# Side-chain substitutions in a nanobody designed against a helix-turn-helix protein

The target is a bacterial helix-turn-helix domain protein, or possibly one domain of it. The site is a surface of helices and connecting loops, with both hydrophobic and charged side chains. The binder is a 119-residue nanobody. All structures and binding outcomes here are computed, and none is measured.

Target sequence: MQYKDENSLHLRKKLGLLIKNIREQKIGLSGNRLANEYGINDSNLGKIERAEIDCKFVTFWKIAEALGLKPSEFVKLLEEELGDDFKLIDE

Starting nanobody: QVQLQESGGGLVQAGGSLRLSCAASGSISSIIFMGWYRQAPGKLRELVAAISRSGRPNYADSVKGRFTISRDNAKNTVYLQMNSLKAEDTAVYYCNAFLYEKGRFVDYWGQGTQVTVSS

A model of the two together, with the target as the first chain:
Amino acid sequence: MQYKDENSLHLRKKLGLLIKNIREQKIGLSGNRLANEYGINDSNLGKIERAEIDCKFVTFWKIAEALGLKPSEFVKLLEEELGDDFKLIDE
Amino acid sequence: QVQLQESGGGLVQAGGSLRLSCAASGSISSIIFMGWYRQAPGKLRELVAAISRSGRPNYADSVKGRFTISRDNAKNTVYLQMNSLKAEDTAVYYCNAFLYEKGRFVDYWGQGTQVTVSS
């Protein structure tokens, strides 16, 4: 039986939208320019924004800094997008 | 709560310069970005320039090389120096502050200041 990972997909979708929104609304750069200017793999940034792959932690940290945020602020923004009731792990 | 007070708009001839100011007051310790957006009639509000907490500026392509954003942390004031103004720069300019407040990330907006560039 293959696990249904609806929670993980939801997280990836919110992360991707969050990245895209900040990149477009606060920075005003294309994904390609952001990736190139801050040393992020261009192909992976696009896939992360489209929720096609998991974001590795080092990549997550790089994205936060490229967006002008502390990693802690980036996590808090993501938590806000997910809402108080979101749980990645079922209890 | 954050209050934003803009100043410096007006009428200027093409090729001229203006300096916009935006003073922030209130609960300002958590401001992450401050910046300027503009809106021409019938158009969507667009980013012009923003400056991060660390002082790193970002600019829309249409203003790069002509506009400079800067920040005076002692006064909690952000400036937009606008040089080589063009008719296309005519818009209402809004100051923005993006910050974390009471468990939420929020944007605060100024009332806007009109910039009109005559040819």

Numbering is sequential along each chain and follows no antibody scheme. At the start, the binder's Phe33 and Phe98 lie against target Lys26, its Arg53 pairs with target Glu73, and its Asp107 pairs with target Lys26. Each candidate makes substitutions in the running best, initially this starting nanobody.

Candidate 1. According to the prediction, the variant with aspartate in place of Ala50, isoleucine in place of Arg56 and threonine in place of Arg104 binds worse than the running best. In CDR2, Arg56 had rested on target Tyr38 and hydrogen-bonded to it and to the Glu65 backbone. Ala50 and CDR3's Arg104 had only grazed target Lys26 and Glu80, respectively. Isoleucine cannot supply arginine's hydrogen bonds, but the variant has no reliable pose, so the cause is uncertain. The starting design stays.

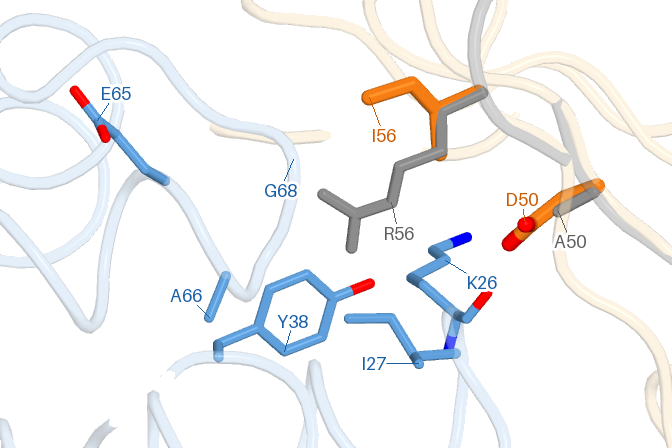
Isoleucine for Arg56 and aspartate for Ala50, laid onto the earlier pose near target Lys26, Tyr38 and Glu65, with old side chains gray, new ones orange and target residues blue. These views use one predicted model apiece and draw its polar contacts as dashes; the discussion ignores those that don't recur across predictions.

Candidate 2. With leucine in place of Ile32 and valine in place of Arg56, the binder is predicted to bind more weakly. Ile32, in CDR1, had rested against target Glu73. Leucine is a modest change of shape, whereas valine removes a charge and its hydrogen bonds. Again no dependable pose emerges to separate their effects, and neither is kept.

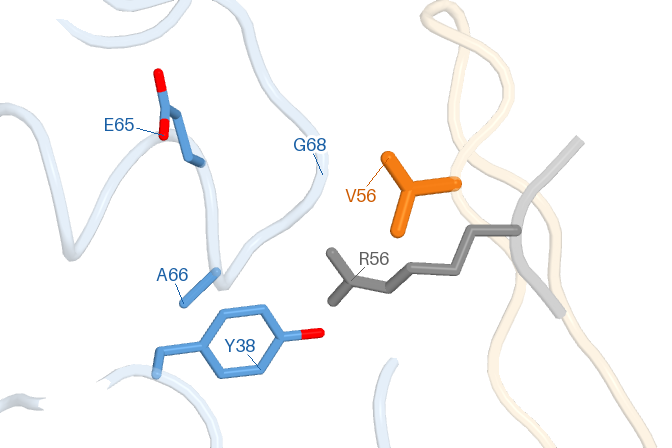
Valine for Arg56, with target Tyr38, Glu65, Ala66 and Gly68.

Candidate 3. If tryptophan is introduced in place of Phe98 and glutamine in place of Phe105, the predicted verdict is improved binding. Both sit in CDR3. Trp98 retains phenylalanine's contacts with target Lys26 and Leu77 and also reaches Ile22, suggesting that the larger ring covers this hydrophobic patch better. Gln105 gives up packing along target Glu73, Lys76, Leu77 and Glu80, and a backbone hydrogen bond, for hydrogen bonds to Asn21 and Glu81. The binder's Arg53 also no longer sits near the like charge of target Lys70. Both substitutions carry forward, their shares of the gain unknown.

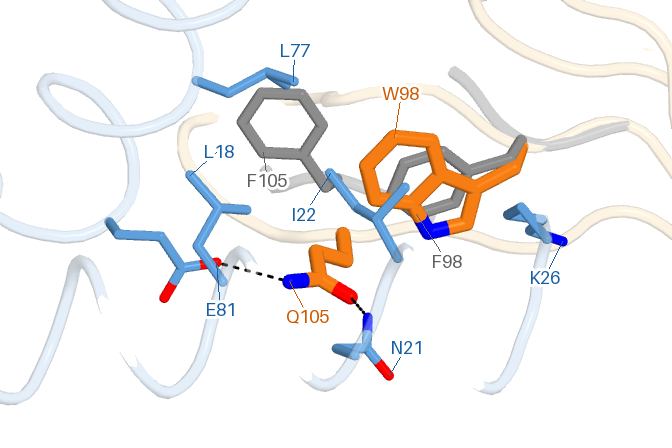
Glutamine for Phe105 and tryptophan for Phe98, with the old binder laid onto the new pose beside target Asn21, Ile22, Lys26, Leu77 and Glu81.

Candidate 4. Next come glycine in place of Asn58 and lysine in place of Tyr100. This binder is computed to bind more weakly than the running best. Asn58, in CDR2, had touched target Ile27, while CDR3's Tyr100 lay across target Leu77, Glu80 and Glu81 and hydrogen-bonded to the last. Lysine might seem suited to those acids, but no trustworthy pose shows what it does. Both substitutions are discarded.

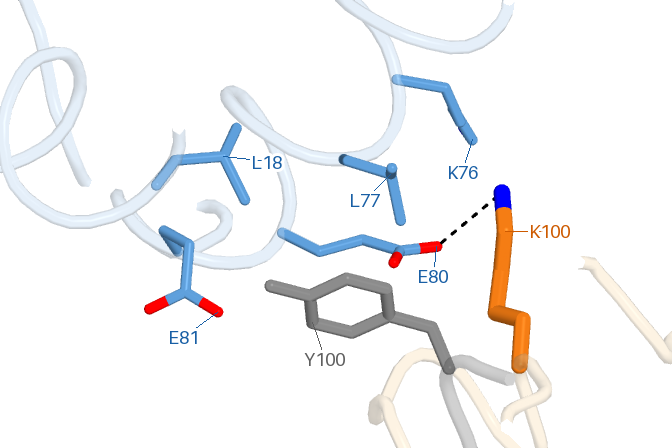
Lysine for Tyr100, with target Leu77, Glu80 and Glu81.

Candidate 5. The variant with leucine in place of Ile32 and tyrosine in place of Asn58 is a keeper, predicted to bind better. Ile32 had by now shifted onto target Leu77, and leucine adds Leu69 and Glu73. Tyr58 extends asparagine's contact with target Ile27 to Leu29 and Gly68, and hydrogen-bonds to the backbone at Ala66 and Gly68. A ring with a polar tip plausibly suits these loops, where hydrophobic side chains adjoin accessible backbone. Leu32 also appeared in candidate 2, a reminder that a substitution's companions and background matter.

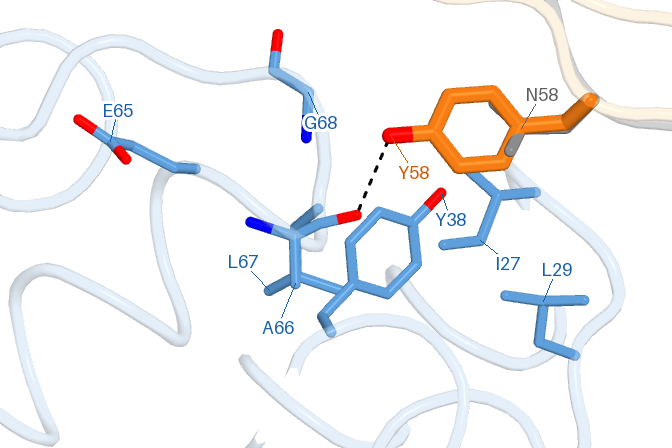
Tyrosine for Asn58, with target Ile27, Leu29, Ala66 and Gly68.

Candidate 6. According to the prediction, the variant with threonine in place of Ser52, histidine in place of Ser54 and serine in place of Tyr100 binds better than the running best. In CDR2, Thr52 still lies against target Gly68, though serine's hydrogen bond is absent in this pose. Ser54 had hardly reached the target, whereas His54 contacts Lys70 and Glu73 and hydrogen-bonds to the latter. Ser100 trades tyrosine's packing on target Lys76 and Leu77 for a hydrogen bond to Glu80. Hydrogen-bond donors beside these glutamates may explain the gain. All three carry forward.

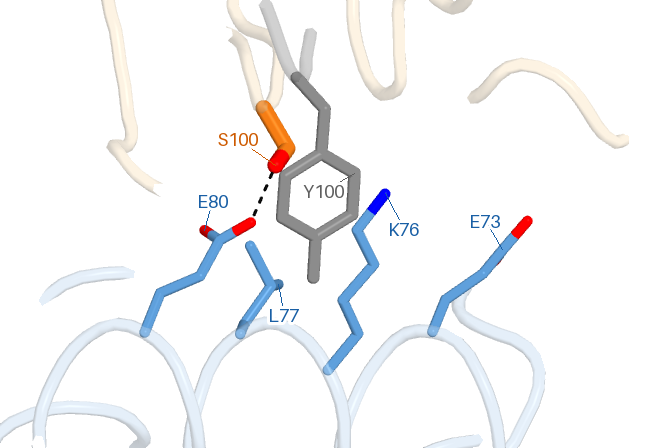
Serine for Tyr100, with target Lys76, Leu77 and Glu80.

Candidate 7. With threonine in place of Arg53, phenylalanine in place of Trp98 and leucine in place of Gly103, predicted binding is far weaker. Thr53 loses the salt bridge to target Glu73, and Phe98 no longer reaches target Ile22. Leu103, in CDR3, merely brushes target Asp84, as glycine had brushed Glu80. Either lost interaction could account for the fall, and the running best stands.

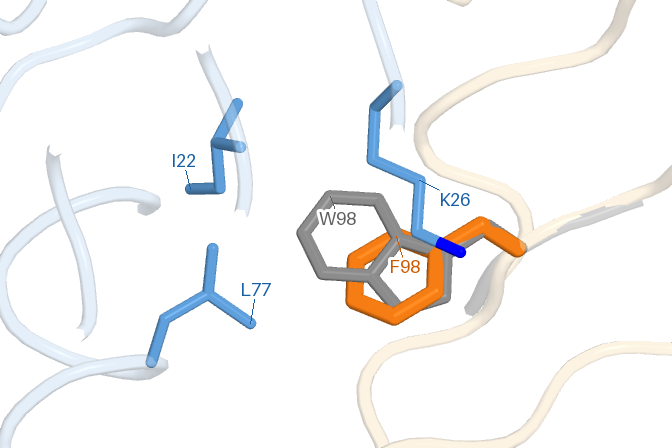
Phenylalanine for Trp98, with target Ile22, Lys26 and Leu77.

Candidate 8. If valine goes in place of Thr52 and glycine in place of Tyr58, the computed verdict is severely impaired binding. Val52 keeps target Gly68 and adds Ile27. Gly58, with no side chain, scarcely meets target Ile27 and loses the hydrogen bonds to Ala66 and Gly68. The binder's Arg56 and Asp61 lose polar contacts too, although His54 gains some along the target loop. Removing tyrosine is the likelier cause, and neither substitution stays.

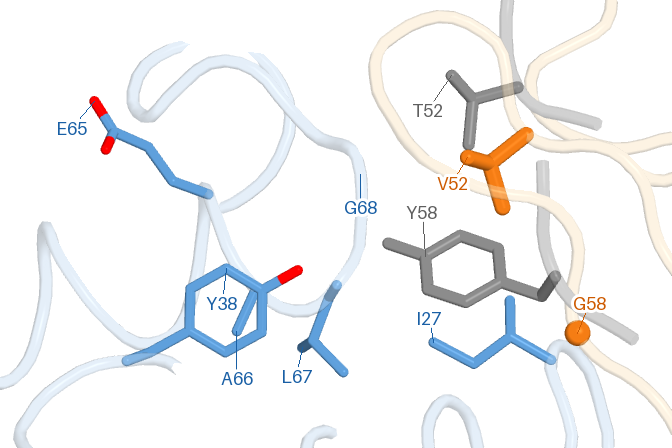
Glycine for Tyr58 and valine for Thr52, with target Ile27, Ala66 and Gly68.

Candidate 9. This candidate has tryptophan in place of Phe33, leucine in place of Arg53 and asparagine in place of Arg56. It is predicted to bind far more weakly than the running best. In CDR1, Trp33 retains target Ile22, Ile27 and Leu69 but loses Lys26. Leu53 cannot pair with target Glu73, and Asn56 swaps a hydrogen bond to the target's Glu65 backbone for contact with Gly68. Losing the salt bridge is a feature shared with candidate 7, which suggests it matters. Nothing is kept.

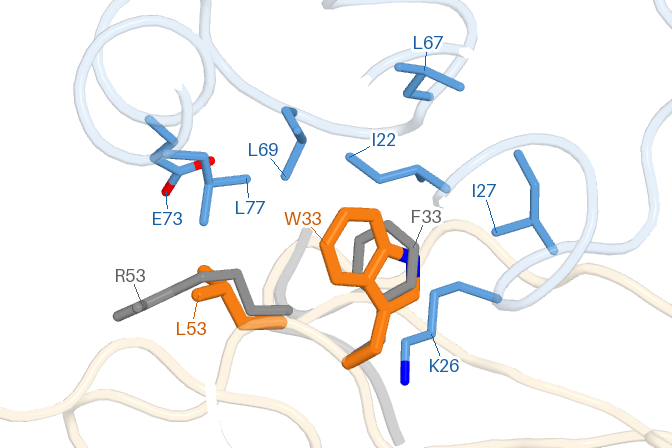
Tryptophan for Phe33 and leucine for Arg53, with target Ile22, Lys26, Ile27, Leu69 and Glu73.

Candidate 10. The variant with isoleucine in place of Arg56 and glutamate in place of Tyr59 shows no clear gain or loss in predicted binding. Ile56 rests on target Gly68 instead of hydrogen-bonding to the Glu65 backbone. Position 59, in CDR2, has no lasting target contact with either side chain. Arginine thus seems dispensable at 56 in this background, perhaps because packing offsets the lost bond. The running best is unchanged.

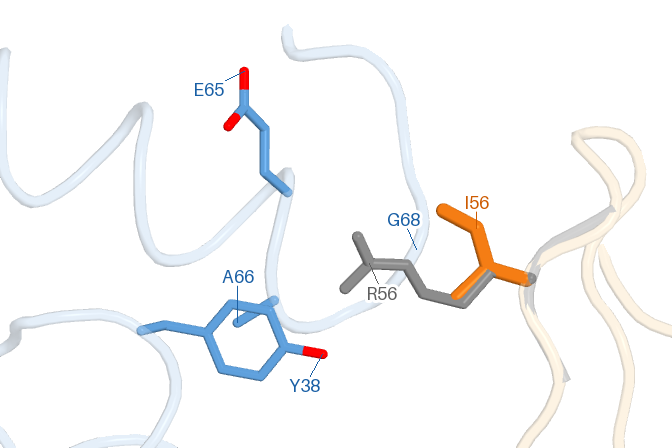
Isoleucine for Arg56, with target Tyr38, Glu65 and Gly68.

Candidate 11. According to the prediction, the variant with valine in place of Phe33, phenylalanine in place of Arg53 and isoleucine in place of Gly103 binds far worse than the running best. Val33 keeps only target Ile27, giving up Ile22, Lys26 and Leu69. Phe53 makes no stable contact, so the Glu73 salt bridge is gone again. Ile103 only skims target Glu80, and the binder's Gln105 loses its hydrogen bond to the target's Leu77 backbone. Suspicion of the change at 53 grows, without proof, and all three are dropped.

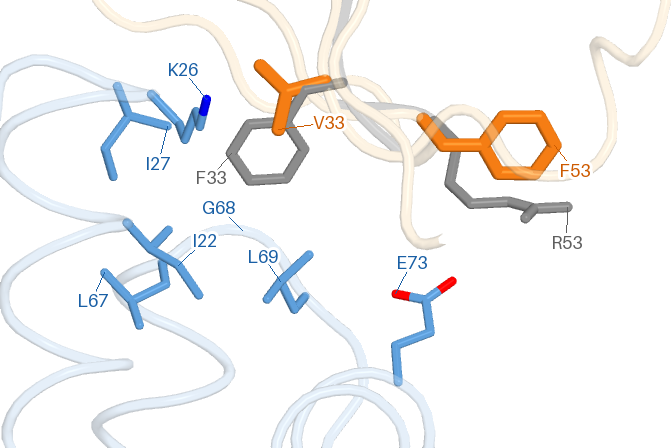
Valine for Phe33 and phenylalanine for Arg53, with target Ile22, Ile27, Leu69 and Glu73.

Candidate 12. With tyrosine in place of Phe33 and isoleucine in place of Trp98, the binder is expected to bind much more weakly. It adopts a different pose, with both residues leaving the patch around target Ile22 and Lys26. Tyr33 meets target Leu9, His10 and Lys13, hydrogen-bonding to His10, and Ile98 meets Lys13. The pair apparently cannot hold the original site and is not kept.

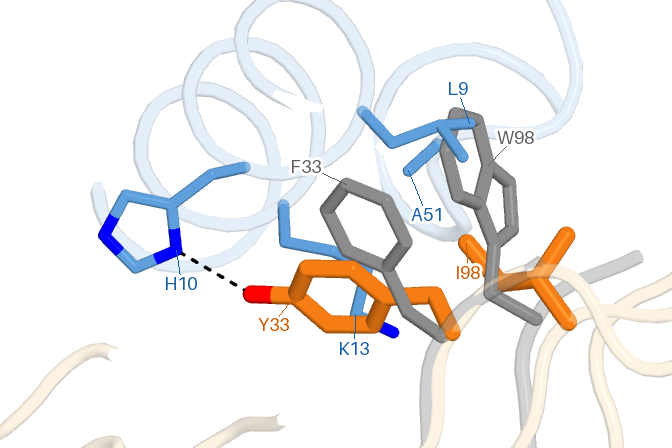
Tyrosine for Phe33 and isoleucine for Trp98, with the old binder laid onto the new pose near target Leu9, His10 and Lys13.

Candidate 13. If histidine is put in place of Arg56, glutamate in place of Trp98 and tyrosine in place of Arg104, the predicted verdict is a large impairment. Arg56 had hydrogen-bonded to the target's Glu65 backbone, and Arg104 had been marginal. Glutamate at 98 would bring a charge to target Ile22 and Leu77, probably a poor exchange despite nearby Lys26. No credible pose confirms this, and the variant is set aside.

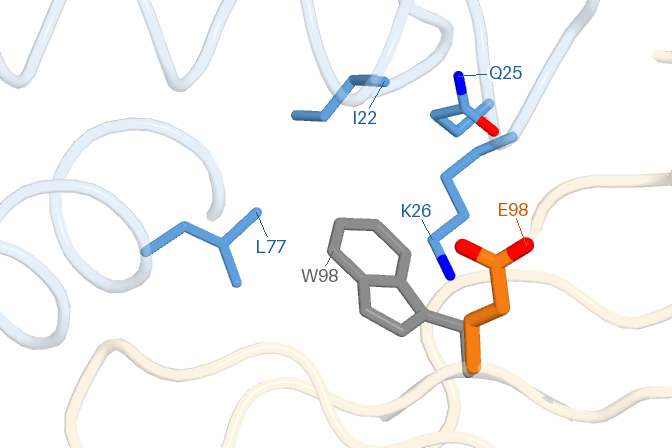
Glutamate for Trp98, laid onto the earlier pose beside target Ile22, Lys26 and Leu77.

Candidate 14. Here lysine goes in place of Arg56, serine in place of Trp98 and threonine in place of Gln105. This binder is computed to bind far more weakly than the running best. Lys56 leaves target Glu65 to contact Gly68 and hydrogen-bond to Tyr38. Ser98 hydrogen-bonds to target Lys26 but abandons Ile22 and Leu77. Thr105 also lies on Lys26, losing glutamine's hydrogen bonds to target Leu77 and Glu81. The shortened CDR3 side chains are the likely cost, and nothing carries forward.

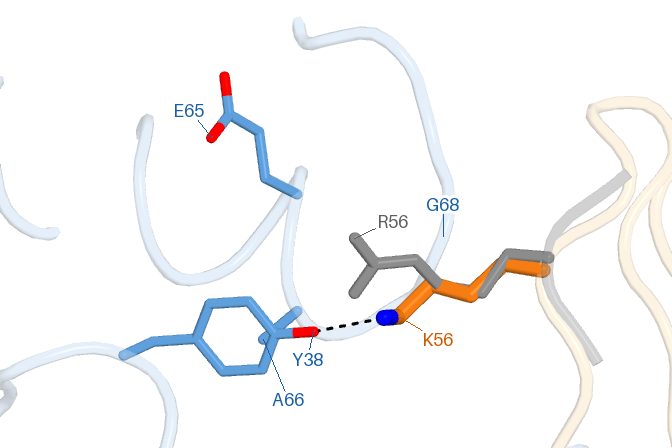
Lysine for Arg56, with target Tyr38, Glu65 and Gly68.

Candidate 15. The variant with tyrosine in place of Gly103 and lysine in place of Gln105 is dropped, with far worse predicted binding. Tyr103 gains packing and a hydrogen bond with target Asp84. Lys105 forms salt bridges with target Glu80 and Glu81, and still touches Leu77 without bonding to its backbone. These attractive contacts do not explain the result. One possibility is that CDR3 needs glycine's flexibility at 103.

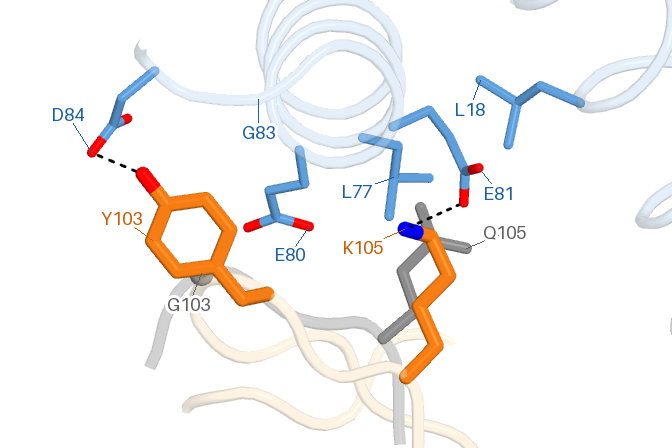
Lysine for Gln105 and tyrosine for Gly103, with target Leu77, Glu80, Glu81 and Asp84.

Candidate 16. According to the prediction, the variant with threonine in place of Ile28, isoleucine in place of Phe33 and lysine in place of Arg56 binds better than the running best. Position 28, in CDR1, stays clear of the target. Ile33 retains only target Ile27, while Lys56 exchanges the bond to target Glu65 for one to Tyr38 and touches Gly68. The binder's Ala50 gains target Ile27 and its His54 gains Leu69, so a smaller residue at 33 may let CDR2 settle closer. Phenylalanine's wider contacts appear dispensable, which points toward other causes in candidate 11. All three substitutions are kept.

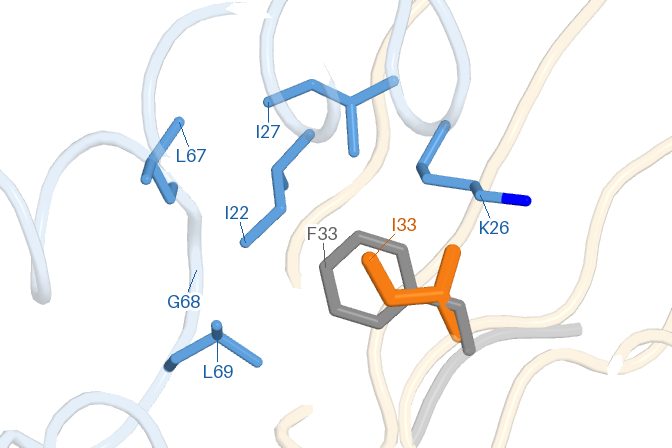
Isoleucine for Phe33, with target Ile22, Lys26, Ile27 and Leu69.

Candidate 16 is the overall best, combining its own substitutions with those of candidates 3, 5 and 6. It is predicted to bind far better than the starting nanobody, with a confidently modelled interface.

Final nanobody: QVQLQESGGGLVQAGGSLRLSCAASGSTSSILIMGWYRQAPGKLRELVAAITRHGKPYYADSVKGRFTISRDNAKNTVYLQMNSLKAEDTAVYYCNAWLSEKGRQVDYWGQGTQVTVSS

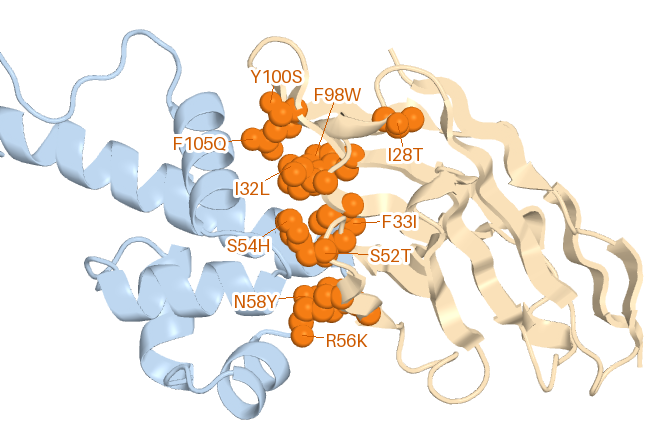
The whole final complex, with the target pale blue, the binder pale orange and side chains that differ from the start as orange spheres.

What this target wants is inferred from substitutions made in groups, so each assignment is tentative. The predictions favor tryptophan at binder position 98, covering target Ile22, Lys26 and Leu77, with Leu32 also against Leu77. They favor tyrosine at 58, lying on target Ile27 and hydrogen-bonding to the Ala66 and Gly68 backbone. Aliphatic side chains at 33, 47 and 50 also meet Ile27, and Thr52 sits against Gly68.

At the charged parts of the site, the predictions favor binder Arg53 and His54 against target Glu73, and neutral hydrogen-bond donors, Ser100 and Gln105, against target Glu80 and Glu81. Binder Asp107 keeps its salt bridge to target Lys26. Position 56 appears more permissive, with lysine reaching target Tyr38 in the best design.

The predictions argue against smaller side chains at 98, uncharged ones at 53, glycine at 58 and bulky replacements for Gly103, since every candidate carrying one fared worse. Nor do they support adding lysine at 100 or 105 simply because the target's acids are nearby.